Engineer: The target is bacterial small ribosomal subunit protein bS16: MATVAIRLKRMGTKKKPHNRIIVIDRQRARDGRAIEEVGYYDASKQPPLVKMDVERIRYWVSQGAACSPTVKTLFKRYVAAGAGTAPAA

The starting antibody Fv, with heavy (HC) and light (LC) chains each numbered sequentially, is: VH: QVQLVESGGGVVQPGRSLRLSCAASGFTFSDYHMHWIRQSPGKGLEWVAIIYFSDTLKYYADSVKGRFTISRDNSKNTLYLQMNSLRAEDTAVYYCAKNGRSFFGGPYGSDVWGQGTTVTVSS VL: DIQMTQSPSTLSTSVGDRVTITCRASQSVYSYLAWYQQKPGKAPKLLIYKASMLHSGVPSRFSGSGSGTEFTLTISSLQPDDFATYYCQQVYATYTFGQGTKLEIK

Predicted structure:
Amino acid sequence: MATVAIRLKRMGTKKKPHNRIIVIDRQRARDGRAIEEVGYYDASKQPPLVKMDVERIRYWVSQGAACSPTVKTLFKRYVAAGAGTAPAA
Amino acid sequence: QVQLVESGGGVVQPGRSLRLSCAASGFTFSDYHMHWIRQSPGKGLEWVAIIYFSDTLKYYADSVKGRFTISRDNSKNTLYLQMNSLRAEDTAVYYCAKNGRSFFGGPYGSDVWGQGTTVTVSS
Amino acid sequence: DIQMTQSPSTLSTSVGDRVTITCRASQSVYSYLAWYQQKPGKAPKLLIYKASMLHSGVPSRFSGSGSGTEFTLTISSLQPDDFATYYCQQVYATYTFGQGTKLEIK
């Protein structure tokens, strides 16, 4: 069931993180390669840049994907802010 | 250039098995999800199966679930379809197709197709 | 599975005409829809991805629109090379195709 996961993949430095939000196969997780990329998170921006494909994330969750704690938190905030619809920015 | 070539089609009796192969070239095969798609006069285009680049994650159309197995060998740049318990309604041209992207933006569509291999299931 | 229904099934038309083909999904597929062109004896070719984005090398007379359950492929001024069969495909889940629209010379 939880053979698929949604997590952040770090692309930047510790102080200036640039993250992709990726779907991975847990059986191949050591390769680090994504099945899909479903968003982006850049905490170095003011305000932080968050882009999430809400519909695609919901699809994978419906297929049994496990979200990391950080992805769960970002997703809740993103949806609550109404950013799941086409935001102006 | 990017190329997909299917083989292994033929005429078989109902209940028999057949294995299709698809040789890939001109791109990094192991980076891409791959599909089998079939076409018949009665049903048009019908998606059959996907295998992800990881070779362990696979999904099937309900019409073939339990009878067909998609697999891949990334070291040989080859996609396979094992077709068991064949039925007359499986008669079609079978295409191998490359997913248009392996990353961001979700599913894309199939941007490269082979020329197809014909499977005829008849008594 | 998500059913895809195209209309019309066959369209007789002339060079220079504006052509519209529709595709309807039995449930929302958001913008995860592709359009293909197929000529006799050949594999389909991708025209449009993500409902409205032109695939590389596709002439600009082709355009796609729609989201959710209703989608349209438009050819703004039909050329002789455009007589073919057109398919939509939802690529959200289970990757189902429409039954096709054959575009014929009037």
């Amino acid at each position: 069931m939880a053979t698929v996961a949604i997590r952040l993949k770090r692309m930047g430095t510790k102080k200036k993180p640039h993250n992709r939000i990726i779907v991975i196969d847990r059986q191949r997780a050591r390769d680090g390669r994504a099945i899909e990329e479903v968003g982006y998170y850049d905490a170095s921006k003011q305000p932080p840049l968050v882009k999430m494909d809400v519909e695609r994330i919901r699809y994978w969750v419906s297929q049994g994907a496990a979200c990391s704690p950080t992805v769960k938190t970002l997703f809740k905030r993103y949806v609550a802010a109404g950013a799941g619809t086409a935001p102006a920015a | 250039q990017v190329q997909l070539v299917e083989s292994g089609g033929g005429v078989v009796q109902p209940g028999r098995s057949l294995r299709l192969s698809c040789a890939a070239s001109g791109f990094t095969f192991s980076d891409y999800h791959m599909h089998w798609i079939r076409q018949s006069p009665g049903k048009g285009l019908e998606w059959v199966a996907i295998i992800y680049f990881s070779d362990t994650l696979k999904y099937y159309a309900d019409s073939v679930k339990g009878r067909f197995t998609i697999s891949r060998d990334n070291s040989k740049n080859t996609l396979y379809l094992q077709m068991n318990s064949l039925r007359a309604e499986d008669t079609a041209v079978y295409y191998c197709a490359k997913n248009g992207r392996s990353f961001f933006g979700g599913p894309y569509g199939s941007d490269v197709w082979g020329q197809g291999t014909t499977v005829t299931v008849s008594s | 599975d998500i059913q895809m229904t195209q209309s019309p099934s066959t369209l007789s038309t002339s060079v220079g005409d504006r052509v519209t083909i529709t595709c309807r999904a039995s449930q929302s597929v958001y913008s995860y829809l592709a359009w293909y062109q197929q000529k006799p004896g050949k594999a389909p070719k991708l025209l449009i991805y993500k409902a409205s984005m032109l695939h590389s090398g596709v002439p600009s007379r082709f355009s796609g629109s729609g989201s959710g359950t209703e989608f349209t492929l438009t050819i703004s001024s039909l050329q002789p090379d455009d007589f073919a069969t057109y398919y939509c495909q939802q690529v959200y889940a289970t990757y189902t195709f429409g039954q096709g629209t054959k575009l014929e010379i009037k």

Analyst: Every structure and binding outcome here is computed, and none comes from an assay.

Engineer: Would S to I at HC position 102, with A to S at LC position 93, be a step backward for this binder?

Analyst: No, a predicted step forward, and this becomes the working design. LC S93 rests against target Y59 as the alanine did, and neither residue at HC 102 makes steady contact in this trial. The contacts don't explain the gain, and neither swap can take sole credit.

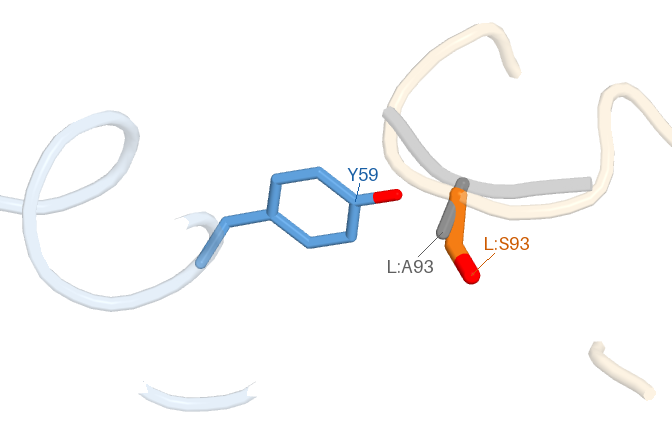
A to S at LC 93 beside target Y59, with the old side chain gray, the new orange and target residues blue. The close-ups each come from a single predicted structure, whose polar contacts are dashed; the description keeps to bonds found in a majority of the models.

Engineer: Any binding benefit from P to F at HC position 107?

Analyst: None. It's a predicted liability, so proline stays. HC P107 lies against target R56, while the variant has no reliable placement. Proline's compact ring may suit that space, or its rigidity may shape the CDR-H3 loop.

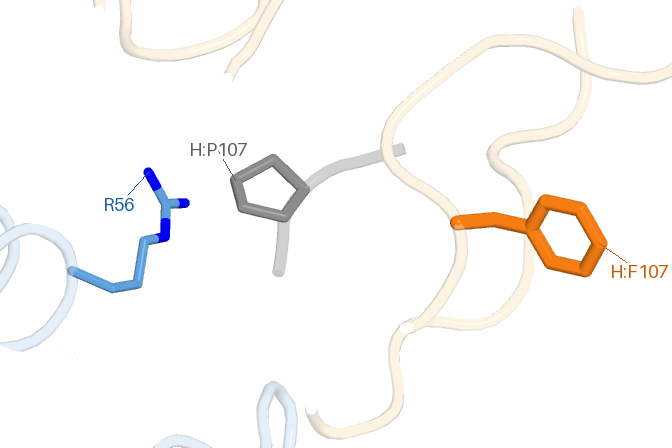
P to F at HC 107 near target R56, overlaid on the earlier design's pose.

Engineer: Do F to E at HC position 53 and Y to R at LC position 32 make this a weaker binder?

Analyst: Yes, much weaker in the prediction, so both are dropped. HC F53 sits against target R33, A34 and I35, and LC Y32 hydrogen-bonds to target D53 while touching R56. The variant's position is uncertain. An arginine near target R56 could be repelled, but either swap may be responsible.

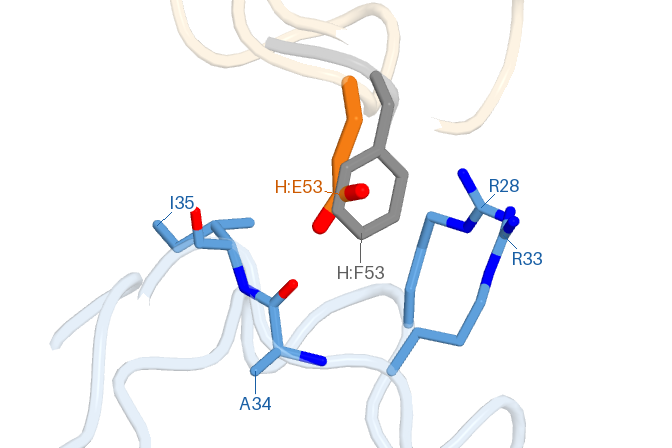
F to E at HC 53 near target R33, A34 and I35, overlaid on the earlier design's pose.

Engineer: Would F to N at HC position 104 tighten or loosen the grip on the target?

Analyst: Loosen it, as modelled, so phenylalanine stays. In the working design, this CDR-H3 ring spreads over target V38, G39, K51 and D53, whereas asparagine only grazes target E37. A small polar group probably cannot cover that strand surface as a broad nonpolar ring does.

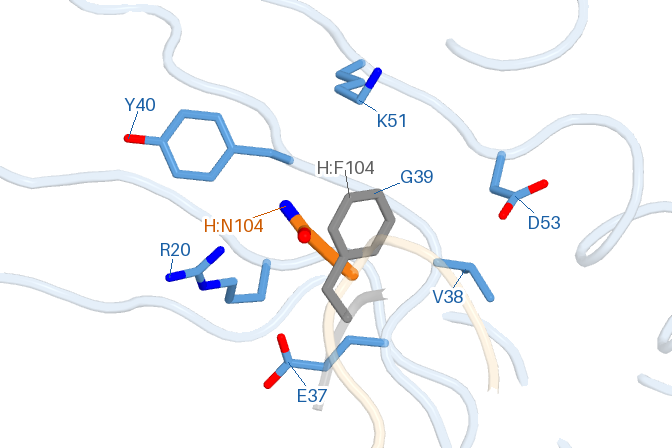
F to N at HC 104 with target E37, V38, G39, K51 and D53.

Engineer: What's the binding outcome of S to Q at HC position 54 with V to Y at LC position 91?

Analyst: A large predicted reduction, and neither is kept. HC S54 hydrogen-bonds to target D25 and nestles against R28, while LC V91 just brushes target R56. Both replacements are bigger and could crowd the interface, though no dependable pose emerges to show it.

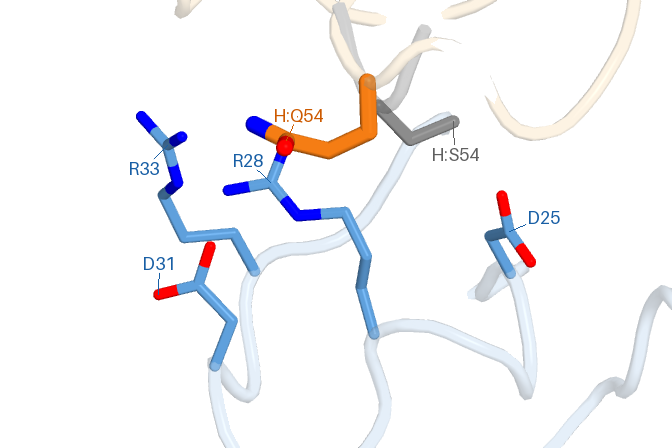
S to Q at HC 54 near target D25 and R28, overlaid on the earlier design's pose.

Engineer: With T to A at HC position 56 and P to Q at HC position 107, does the variant still hold onto the target as well as before?

Analyst: No, it's expected to hold on far less well, and both are discarded. HC T56 hydrogen-bonds to target D25 and Q27, and alanine lacks its hydroxyl. The proline against target R56 goes too. Either loss could matter, and the variant can't be placed with confidence.

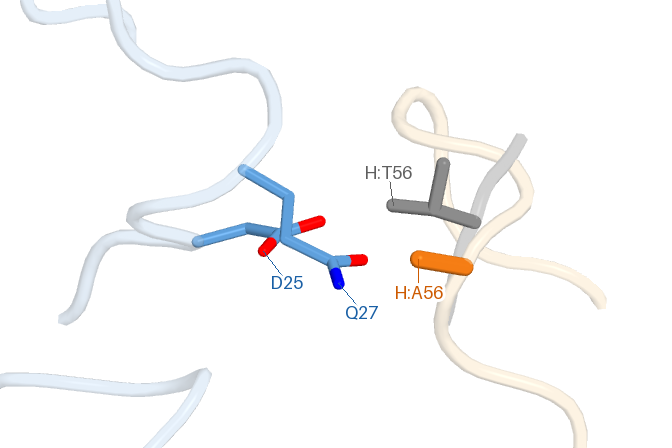
T to A at HC 56 with target D25 and Q27.

Engineer: Would T to P at HC position 56, with Y to H at LC position 30, be a step backward?

Analyst: Yes, predicted binding worsens sharply, so the working design stands. Proline has no hydroxyl for target D25 and Q27 and may distort CDR-H2. Histidine is smaller than the tyrosine lying against target E55. With two swaps and no clear pose, the cause stays open.

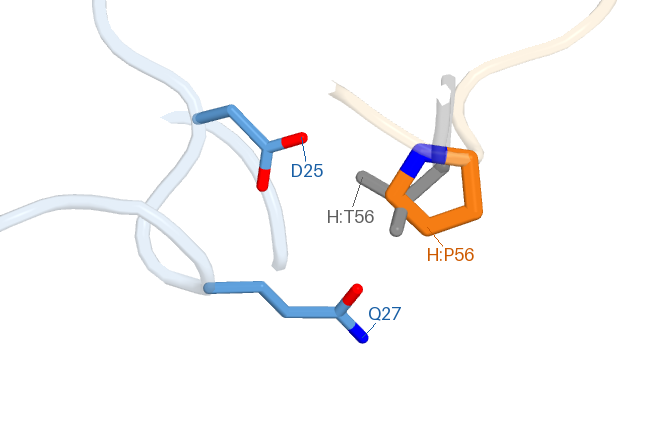
T to P at HC 56 near target D25 and Q27, overlaid on the earlier design's pose.

Engineer: Any binding benefit from Y to L at LC position 92?

Analyst: None. It's a major liability in the prediction, so tyrosine stays. LC Y92, in CDR-L3, lies against target Y59 and hydrogen-bonds through its backbone to target R56. The variant has no trustworthy pose. Leucine retains those backbone atoms, so the missing aromatic side chain is the likelier cause.

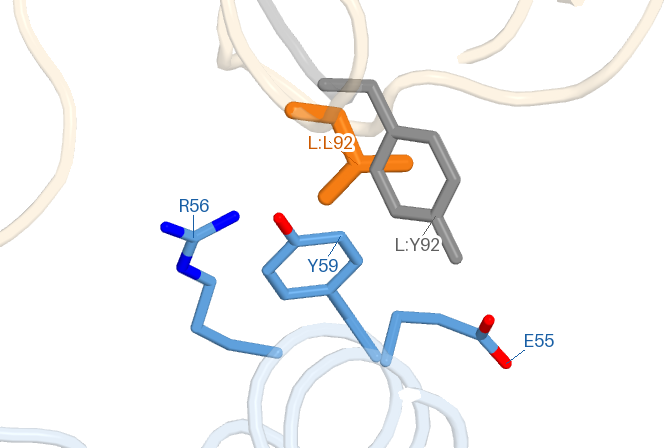
Y to L at LC 92 with target E55, R56 and Y59.

Engineer: Does F to N at HC position 53 make this a weaker binder?

Analyst: No, a stronger one by prediction, and the swap joins the working design. Phenylalanine leans on target R33, A34 and I35. Asparagine keeps the R33 contact and adds a hydrogen bond to the A34 backbone. This target loop seems to reward a neutral amide that can pair with its main chain.

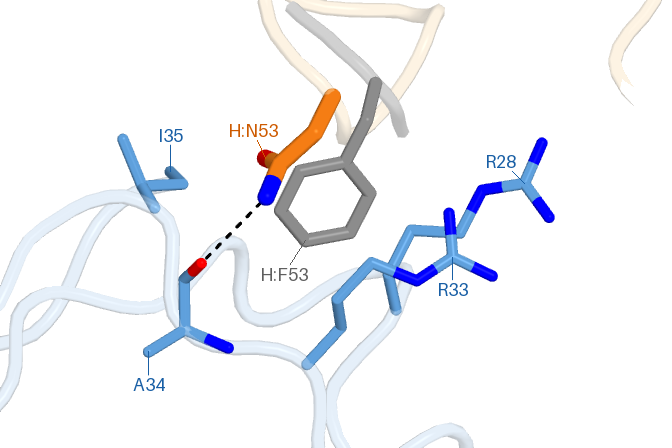
F to N at HC 53 with target R28, R33, A34 and I35.

Engineer: Would Y to M at HC position 52, with M to Y at LC position 53, tighten or loosen the grip?

Analyst: Neither, likely. Predicted binding is about level, and the pair isn't adopted. HC M52 touches target I35 and W60 as tyrosine does, suggesting that nonpolar bulk can serve here. LC 53 loses its contact with target A89, and HC L57 shifts from target W60 to I35.

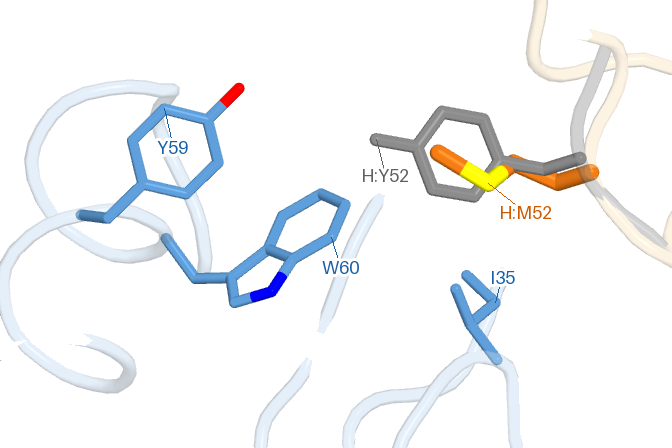
Y to M at HC 52 with target I35, Y59 and W60.

Engineer: What's the binding outcome of G to A at HC position 105 with Y to N at LC position 30?

Analyst: A predicted reduction, so neither carries forward. LC N30 keeps the contact with target E55 and adds a hydrogen bond to it, and HC I102 gains a backbone-to-backbone bond with target E37. HC 105 loses only glancing contacts with target E37 and D53. That doesn't explain the decline, though losing glycine's flexibility or tyrosine's ring might.

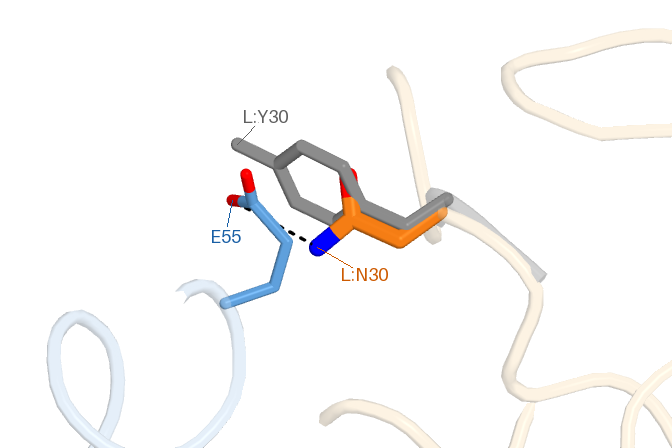
Y to N at LC 30 with target E55.

Engineer: Does the variant with S to R at HC position 54 still hold on as well as before?

Analyst: No, it's modelled as holding on less well, and serine stays. Arginine forms a salt bridge with target D31, hydrogen-bonds to the R33 backbone and touches I35. HC S30 and LC Y32 also gain hydrogen bonds, to target R33 and R56 respectively. But serine's bond to target D25 and contact with R28 disappear, and HC N53 leaves target R33. Those losses apparently outweigh the additions.

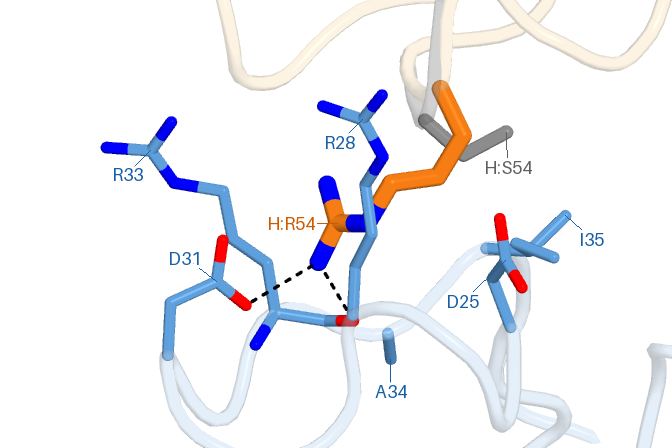
S to R at HC 54 with target D25, R28, D31, R33 and I35.

Engineer: Would H to F at HC position 33, with K to L at LC position 50, be a step backward?

Analyst: Yes, computed binding worsens greatly, and both are dropped. HC H33, in CDR-H1, touches target I35 and hydrogen-bonds to its backbone, a bond phenylalanine's ring cannot make. LC K50 has no steady contact, which makes the histidine loss the likelier cause, but it isn't isolated and the variant's pose is unresolved.

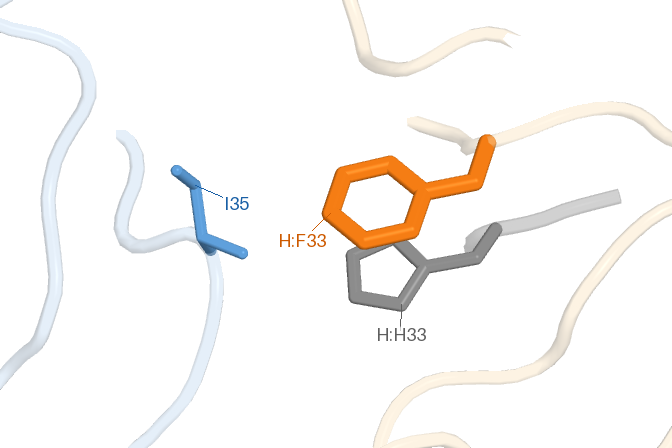
H to F at HC 33 with target I35.

Engineer: Any binding benefit from Y to E at HC position 59 with F to Y at HC position 103?

Analyst: No predicted benefit and no harm, so the working design is unchanged. HC 59 goes from skimming target W60 and Q63 to skimming target Y59. HC Y103 settles against target E37, which phenylalanine only brushes, and HC L57 moves from target W60 to I35. Both swapped positions appear peripheral.

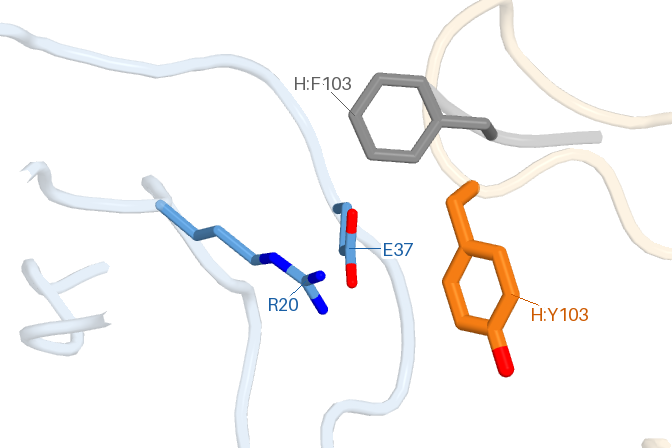
F to Y at HC 103 with target R20 and E37.

Engineer: Do Y to F at HC position 52 and F to E at HC position 103 make this a weaker binder?

Analyst: No, it's predicted to be stronger, and both enter the working design. HC F52 keeps target I35 and W60, nonpolar partners that seem not to need a hydroxyl. HC E103 makes only faint contact with target E37, while neighboring HC F104 gains contact with it. That added packing may help, but the credit can't be divided.

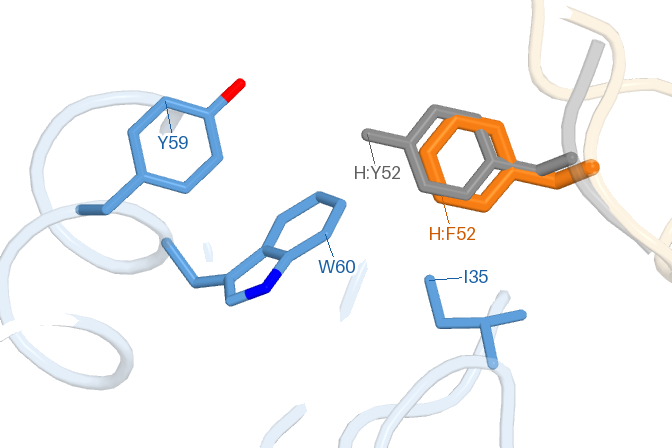
Y to F at HC 52 with target I35, Y59 and W60.

Engineer: Would S to Q at HC position 54, this time alone, tighten or loosen the grip?

Analyst: Loosen it, by prediction, so serine remains. Glutamine still touches target D25 and R28, and it reaches I35 and hydrogen-bonds to the R33 backbone. Like arginine, though, it gives up the hydrogen bond to target D25, suggesting that serine's short reach is what suits this spot.

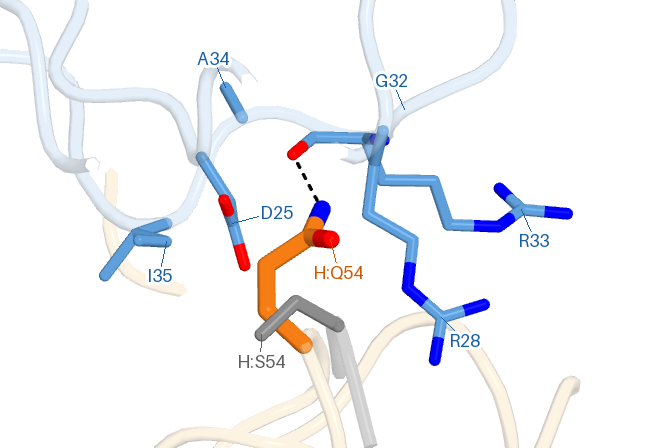
S to Q at HC 54 with target D25, R28, R33 and I35.

Engineer: What's the binding outcome of D to E at HC position 55 with Y to R at HC position 59?

Analyst: No meaningful shift is predicted, and neither is kept. Either acid at HC 55 forms a salt bridge with target R28, so charge probably matters more than length. HC 59 stays at the rim, with arginine only grazing target Q63.

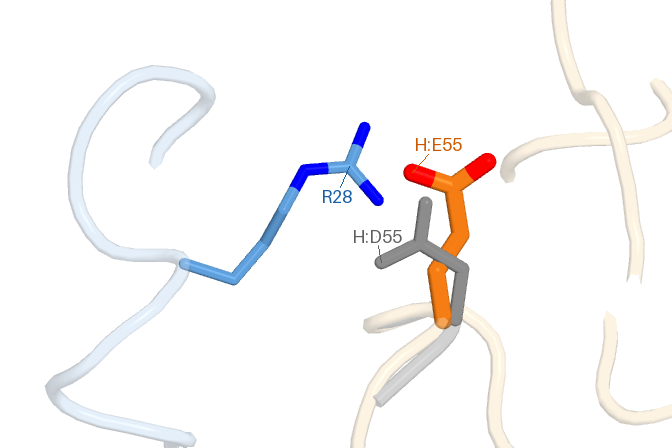
D to E at HC 55 with target R28.

Engineer: Which design comes out best overall?

Analyst: The working design, carrying Y to F at HC 52, F to N at HC 53, S to I at HC 102, F to E at HC 103 and A to S at LC 93. Its predicted binding is far better than the starting design's, with moderate confidence in the interface. Its sequence is: VH: QVQLVESGGGVVQPGRSLRLSCAASGFTFSDYHMHWIRQSPGKGLEWVAIIFNSDTLKYYADSVKGRFTISRDNSKNTLYLQMNSLRAEDTAVYYCAKNGRIEFGGPYGSDVWGQGTTVTVSS VL: DIQMTQSPSTLSTSVGDRVTITCRASQSVYSYLAWYQQKPGKAPKLLIYKASMLHSGVPSRFSGSGSGTEFTLTISSLQPDDFATYYCQQVYSTYTFGQGTKLEIK

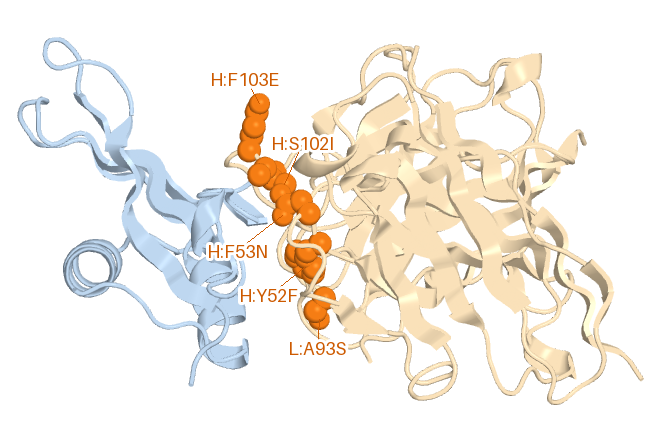
The final complex, with the target pale blue, the binder pale orange and side chains that differ from the start as orange spheres.

Engineer: What does this target want from a binder?

Analyst: The predictions favor short polar side chains along the target's D25 to I35 stretch: serine at HC 54 for D25 and asparagine at HC 53 for the A34 backbone. HC T56 and HC H33 also supply hydrogen bonds there, though they change only in paired trials. Acids at HC 31 and HC 55 meet target R33 and R28.

Elsewhere they favor rings and nonpolar surfaces: HC F104 across the target strands around G39 and K51, HC F52 on target I35 and W60, HC P107 on target R56, and LC Y92 on target Y59. In the final model, HC I102 also lies against target A34 and I35, and LC Y30 and Y32 meet target E55 and D53 respectively.

They argue against long side chains at HC 54, a large aromatic at HC 107, and giving up the rings at HC 104 or LC 92. Extra hydrogen bonds or salt bridges bring no assured gain when they displace an existing fit.